# Minibinder edits against an Endozoicomonas tetratricopeptide repeat protein

The target was a tetratricopeptide repeat protein from Endozoicomonas.

Target sequence: MKRLIPLLFAVLLTGCAGSGQIAYISPSILGGGSPYSDRSDAVGTLLDQAWNAMAEDELSRAGSALSRAMRISPTDPSVYYLMAQLRKEQGQYDQARELAGRALSLGPNHGLKRQLNAFLANLG

Starting binder sequence: MSESEFLKIVRIVKKHVREVRKELPHLSSPDWSVEALVRVPEGNGGKVDPRIRYVSVTDDEVRANIRAPYSPDSYLEINLTFRKKPPPQ

In silico complex, binder last:
Amino acid sequence: MKRLIPLLFAVLLTGCAGSGQIAYISPSILGGGSPYSDRSDAVGTLLDQAWNAMAEDELSRAGSALSRAMRISPTDPSVYYLMAQLRKEQGQYDQARELAGRALSLGPNHGLKRQLNAFLANLG
Amino acid sequence: MSESEFLKIVRIVKKHVREVRKELPHLSSPDWSVEALVRVPEGNGGKVDPRIRYVSVTDDEVRANIRAPYSPDSYLEINLTFRKKPPPQ
């Protein structure tokens, strides 16, 4: 039952009809929170830092945090998933695809697996 | 909506929050919060001028609308609401 929280925020606002999808972005997300805020371990803190850095368009700072996360936990699928998102933002789509594929091979939970498959589909 | 798409939208919204705060610096105070409702209209073009339209400006609330480029074929319609927090006890 440990699914990603930000998907639930977006889903809660899909009840508006008649003019396309609506996404709600909360004060906590705009104030520096992230989908990884619920993880209290060292890797979780680094994922939170990387997500926030990418949300501020500070891609170098995100890369530094993710390199540290990779050293601590080289088999955590979430680390490879967020690294794939960083590579996509850098325009490195082949690397993004490779990293997302590696995340899938590491046995992610069902929620992360769905996110990874959606991510790969959107890359083309 | 994927997490990757959500992150991209959050980044664009944060850019425009910063632009509003440059125009209305008091909104940067910790006494103010901000939230956003974002719509992606079907079949729009990505060629928009993202000038900020202020829907309302009051002592305790500011609402702004921005149309921001998102992709070659789409834009985001961003509705920002800044609210003054209740005073502390």

All structures and binding effects described here were predicted by computation, and none was measured.

1. F6M+V38I edited the starting binder, which served as the first baseline. F6, on the binder's first helix, had rested against target I25 and W51, while V38, on its first strand, shared a backbone hydrogen bond with target A23. Predicted affinity was lower. I38 kept that bond and added packing against target A23 and I25, but M6 found no stable partner. Losing the aromatic ring may have cost more than the larger strand residue supplied.

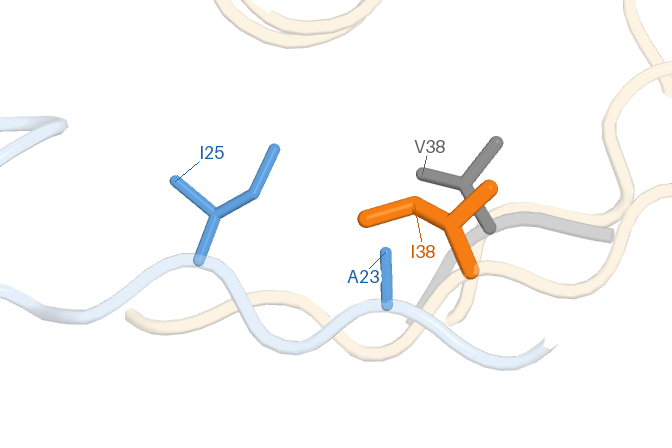
V38I beside target A23 and I25, with the old side chain in gray, the new one in orange and target residues in blue. Each close-up shows one of several predicted models, with close polar atoms joined by dashes; a bond that most other predictions lack is treated as absent in the text.

2. R18F+E35Q removed two binder charges. R18 on the helix had formed a salt bridge with target E56, and E35 on the strand had hydrogen-bonded to target Y24 while touching Y24 and P27. The candidate underperformed in silico. It had no reliable bound arrangement, so the loss of those polar interactions was only a plausible cause.

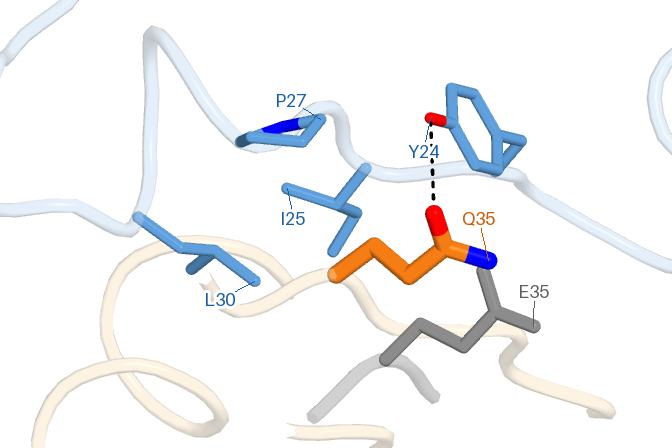
E35Q with target Y24, I25, P27 and L30.

3. E3D+R39H shortened an acid near the start of the helix and replaced a strand arginine. E3 had contacted target Y36, Y81 and Q115, and R39 had touched target I22 and bonded to the S19 backbone. Predicted affinity was higher, and this became the baseline. D3 hydrogen-bonded to target Y81 and Q115, and H39 lay against target G20. Binder V13 also reached target L30, while binder S4 loosened from Q85 and F119. The shorter acid may have suited its polar neighbors, though neither edit was tested alone.

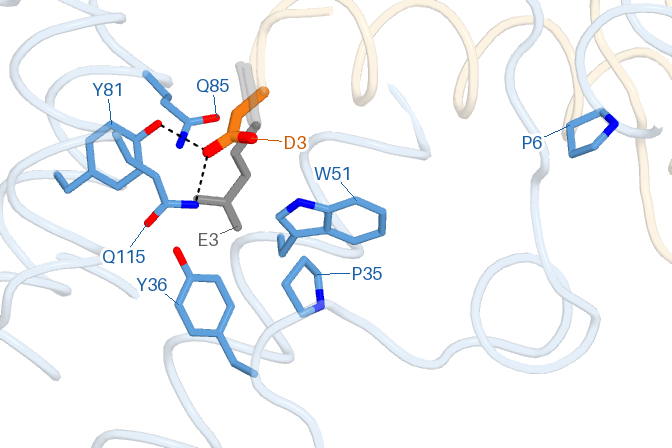
E3D among target residues including Y36, Y81, Q85 and Q115.

4. D3F+L7I changed two helix residues: D3, bonded to target Y81 and Q115, and L7, nestled against target W51, M54 and A55. The pair underperformed the new baseline in silico. I7 kept the same partners, whereas F3 now met target W51, L82 and Q85. That packing perhaps failed to repay the lost hydrogen bonds, and isoleucine is also less favorable in a helix than leucine.

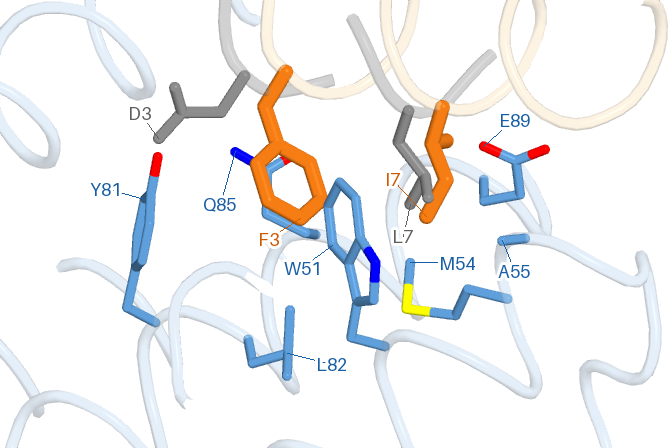
D3F+L7I with target W51, M54, A55, Y81, L82 and Q85.

5. E5K+A36E reversed the charge of E5, which had no lasting target contact, and added an acid at A36, whose backbone paired with target I25. Predicted affinity was far lower. No dependable complex emerged, but a charge beside the target's nonpolar I25 and L30 was a reasonable suspect.

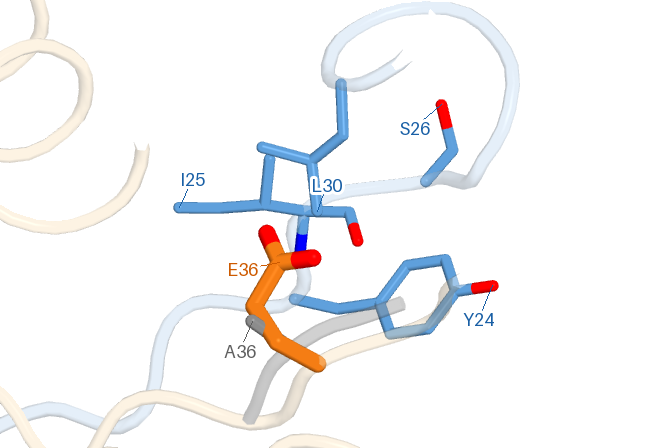
A36E, overlaid on the baseline's pose, near target Y24, I25, S26 and L30.

6. S4D+K14Y altered the helix at two points. S4 had only grazed target Q85, K88, E89 and F119, while K14 lay across target L30 and A55 and formed a salt bridge with E56. In silico, the candidate underperformed by a wide margin. Its placement was uncertain. Tyrosine could not have kept the salt bridge, although any harm from D4 could not be separated out.

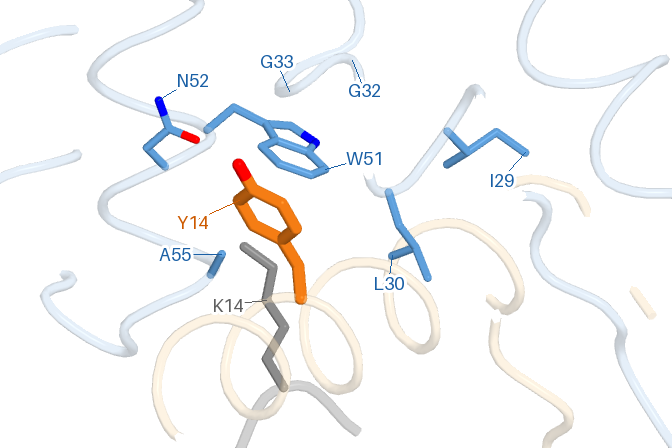
K14Y with target residues including I29, L30, W51 and A55.

7. V34I+A36F enlarged two strand residues. V34 had touched target L30, and A36 had bonded to target I25 through the backbone. The result was a much lower predicted affinity. The binder could not be positioned with confidence, possibly because the extra bulk kept the two strands from approaching closely enough to pair.

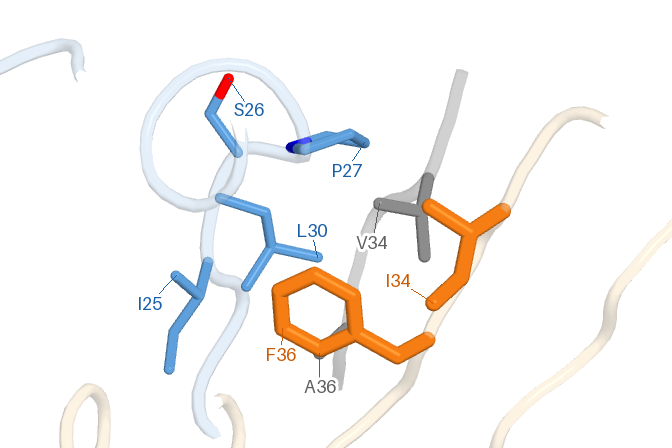
V34I+A36F beside target I25, S26, P27 and L30.

8. K14E+A36W replaced the lysine paired with target E56 and the alanine paired with target I25. This candidate heavily underperformed the baseline in silico. Without a trustworthy complex, the reasons rested on chemistry: E14 could have been repelled by target E56, and tryptophan could have crowded the strand pairing.

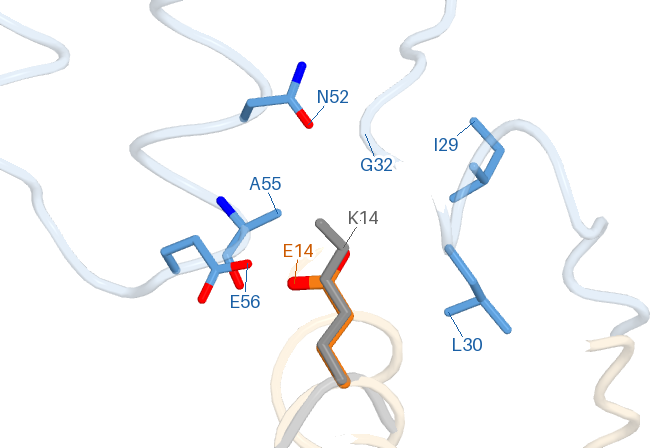
K14E, superimposed on the baseline's pose, near target L30, N52, A55 and E56.

9. M1K+F6W changed the binder's first residue, which had lain against target Q21 and A23, and the ring that met target I25 and W51. Predicted affinity fell sharply. K1 only brushed target Q21, and W6 only brushed A23. Both sets of packing contacts had faded, suggesting that a larger aromatic was no ready substitute for F6, nor a charged chain for M1.

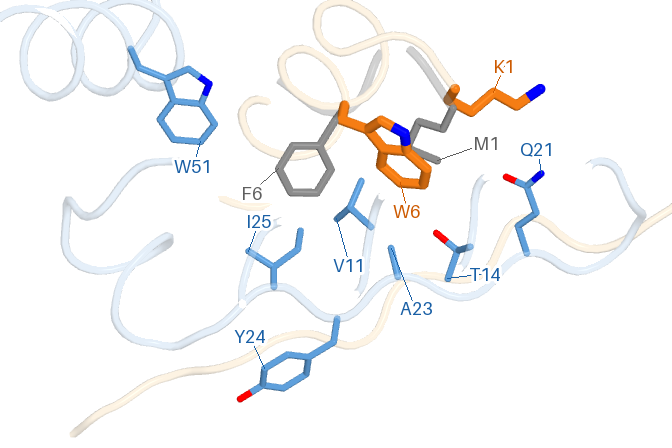
M1K+F6W with target residues including Q21, A23, I25 and W51.

10. F6V+A36P shrank the side chain facing target I25 and W51 and put proline where the binder backbone bonded to I25. The candidate underperformed greatly in silico. No bound geometry was convincing. Proline lacks an amide hydrogen and tends to distort strands, so it probably disturbed the pairing, while valine offered less reach than phenylalanine.

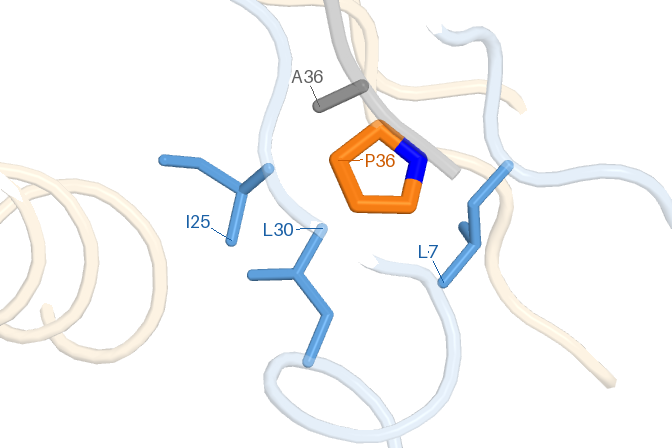
A36P with the target's L7, I25 and L30.

11. L7K+K14E placed a charge at L7, which had covered target W51, M54 and A55, and reversed that of K14, the partner of target E56. Predicted affinity was far below the baseline's. The binder shifted, leaving K7 without a steady contact and E14 skimming target I29 and L30, and binder D3 lost its hydrogen bonds. A charge on a nonpolar patch and an acid facing an acid could each have displaced the helix.

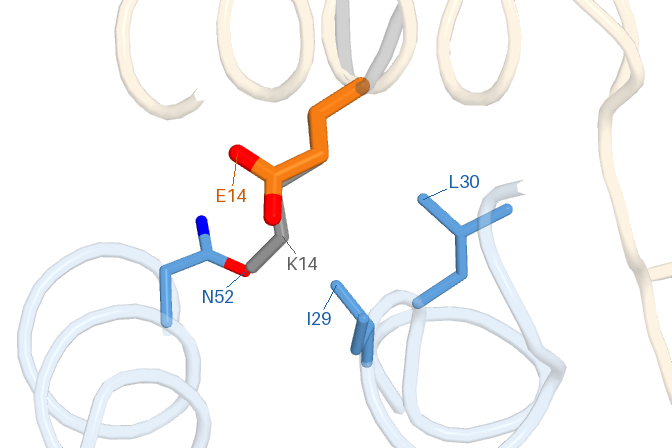
K14E near target I29, L30 and N52, with the baseline binder laid onto the new pose.

12. F6L+H39E exchanged the ring against target I25 and W51 for leucine, and the histidine against target G20 for an acid. It underperformed markedly in silico. L6 touched target F9 instead, E39 made only glancing contact with target Q21 and I22, and binder M1 left target A23. Leucine apparently did not fill the ring's place, though E39 may have shared the blame.

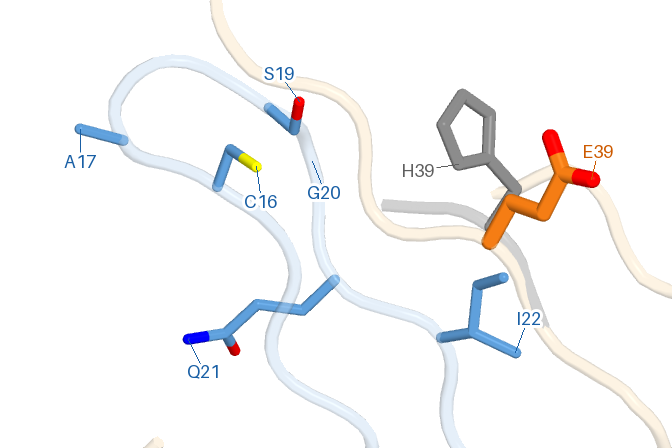
H39E beside target residues including S19, G20, Q21 and I22.

13. R11Y+A36Y introduced two tyrosines. R11 had formed a salt bridge with target E89, bonded to the M54 backbone and touched A55 and D57, while binder A36 paired with target I25. A large drop in predicted affinity followed. The complex was too uncertain to read, but both the loss of arginine's polar network and bulk at position 36 were credible causes.

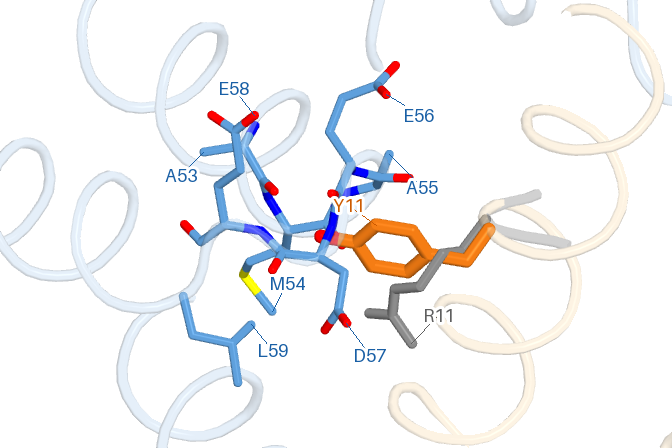
R11Y, placed on the baseline's pose, near target M54, A55, E56 and D57.

14. F6L+E35L put leucine at F6, the partner of target I25 and W51, and at E35, which had hydrogen-bonded to target Y24. Predicted affinity was lower. L35 still lay against target Y24 and P27 but could not make the bond, and L6 again met target F9. Binder M1 lost target A23, and binder D3 lost its bond to Y81. Both F6L candidates thus gave up the same packing, which pointed to a preference for phenylalanine without proving it.

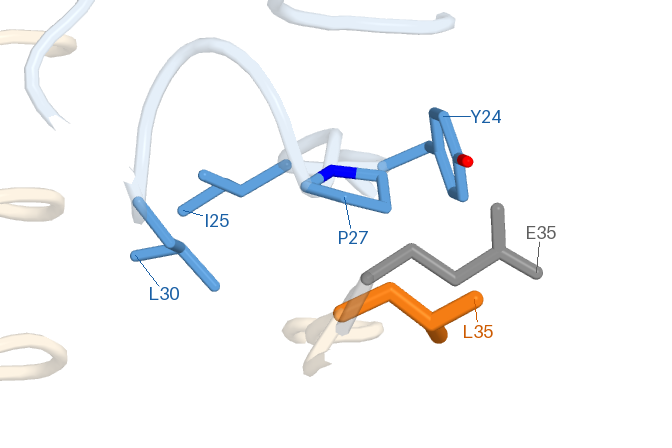
E35L with target Y24, I25, P27 and L30.

15. D3L+V34K made the acid bonded to target Y81 and Q115 nonpolar, and replaced the valine on target L30 with a charged residue. The candidate fell far short of the baseline in silico. No reliable placement was found. Each edit opposed the chemistry of its site, so either could have been responsible.

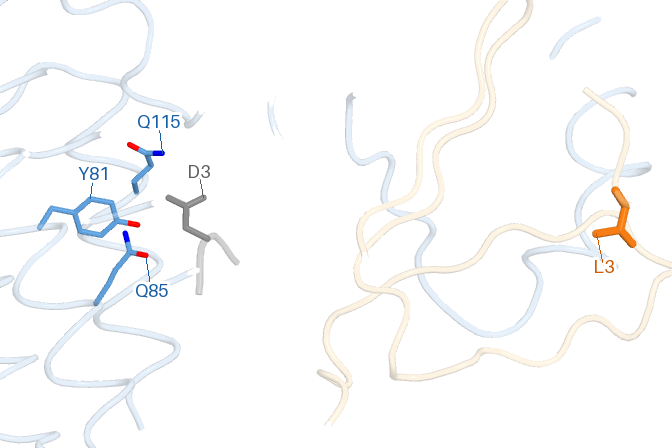
D3L, overlaid on the baseline's pose, with target Y81, Q85 and Q115.

16. L7A+R18Y trimmed the leucine on target W51, M54 and A55 and replaced the arginine paired with target E56. Predicted affinity was much lower. The binder moved, with A7 just grazing target P35, and Y18 touching target A55 and E56 and bonding to the E56 backbone. Binder D3 lost its hydrogen bonds and F6 came away from target W51. Tyrosine's new contacts seemingly could not offset the missing leucine and salt bridge.

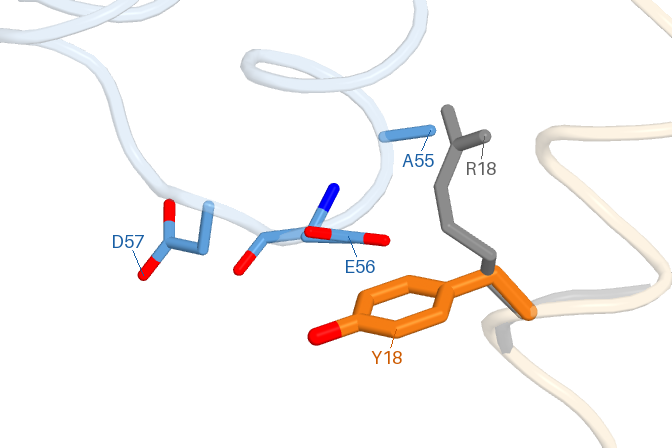
R18Y near target A55, E56 and D57, with the baseline binder superimposed on the new pose.

17. V10E+L37M changed V10, which had sat among target I25, I29 and W51, and L37, which had leaned on target Y24. In silico, it underperformed severely. M37 kept Y24, and E10 remained against I29 and W51 but lost I25. Binder R11 gained contacts, yet D3 lost its hydrogen bonds and F6 left target W51. Partly burying an acid in that nonpolar cluster was the likelier cause.

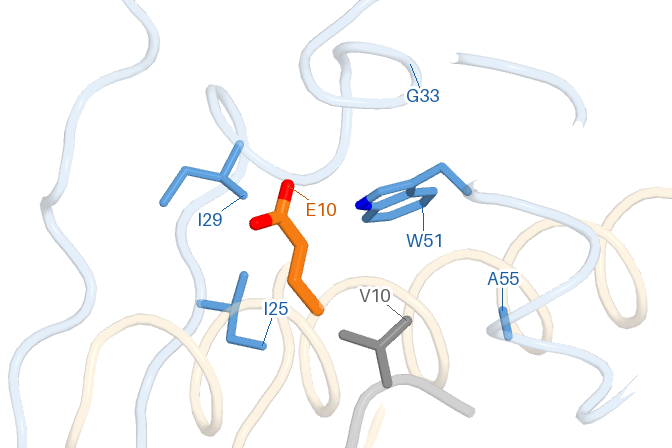
V10E among target I25, I29, G33, W51 and A55.

18. L7I+R11K made two conservative swaps. L7 had covered target W51, M54 and A55, and R11 had engaged target E89, A55, D57 and the M54 backbone. Predicted affinity dropped steeply. I7 no longer reached A55, and K11 formed a salt bridge with D57 instead of E89, without the backbone bond. Leucine's shape and arginine's multiple hydrogen-bond donors may both have mattered.

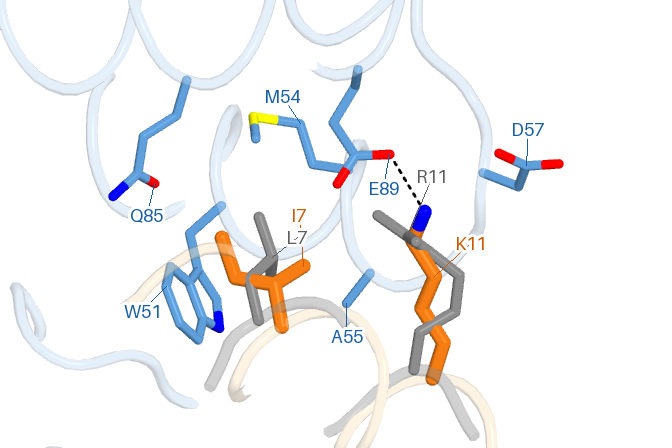
L7I+R11K with target W51, M54, A55, D57, Q85 and E89.

19. S4E+H39R put an acid at S4, which had only skimmed target Q85, K88, E89 and F119, and restored arginine in place of the histidine on target G20. The candidate outperformed the baseline in silico and replaced it. E4 lay against target K88 and F119 and formed a salt bridge with K88, while R39 scarcely met target Q21 and I22. Binder D3 traded its side-chain hydrogen bonds for packing and a backbone bond with target Q115. The new salt bridge was the most likely source of the gain, although the two edits came together.

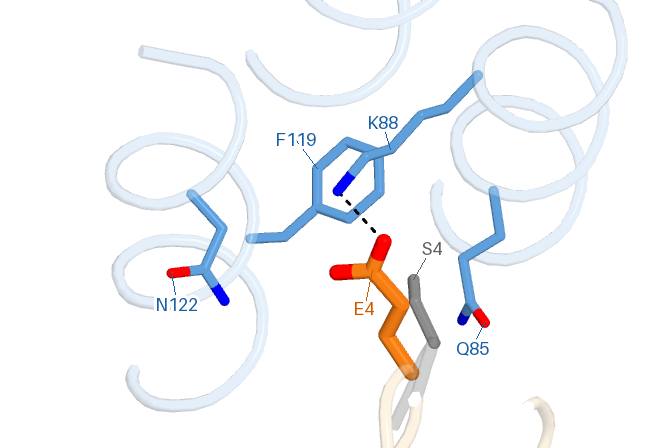
S4E with target Q85, K88, F119 and N122.

Candidate 19 was the best design overall, with far higher predicted affinity than the start and a confidently modelled interface. Because position 39 had returned to arginine, its net edits were E3D+S4E.

Final binder sequence: MSDEEFLKIVRIVKKHVREVRKELPHLSSPDWSVEALVRVPEGNGGKVDPRIRYVSVTDDEVRANIRAPYSPDSYLEINLTFRKKPPPQ

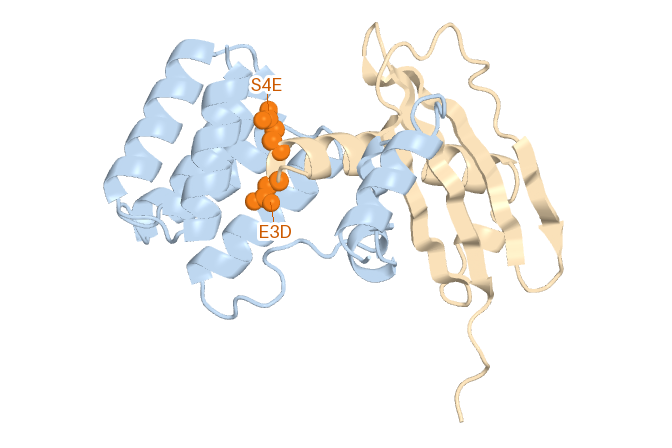
The final complex, with the target in pale blue, the binder in pale orange and the E3D+S4E side chains as orange spheres.

The predictions favored a binder that laid a nonpolar helix face against target I25, I29, L30, W51, M54 and A55. That face used phenylalanine at binder position 6, leucine at 7 and valines at 10 and 13. Around it, they favored complementary charges: binder E4 for target K88, R11 for target E89, and K14 and R18 for target E56, with a short acid at position 3 beside target Y81 and Q115. On the strand, the backbones of binder A36, V38 and V40 paired with target I25, A23 and Q21. They were supported by nonpolar M1, V34 and L37, and by the hydrogen bond from E35 to target Y24.

Since every candidate carried two edits, the preferences at single positions remained inferences. Taken together, the predictions argued against charges on the nonpolar face, replacements for F6 or L7 (even similar ones), nonpolar residues at position 3, removal of the helix's salt bridges, and a bulky side chain, an acid or proline in place of the small alanine at position 36.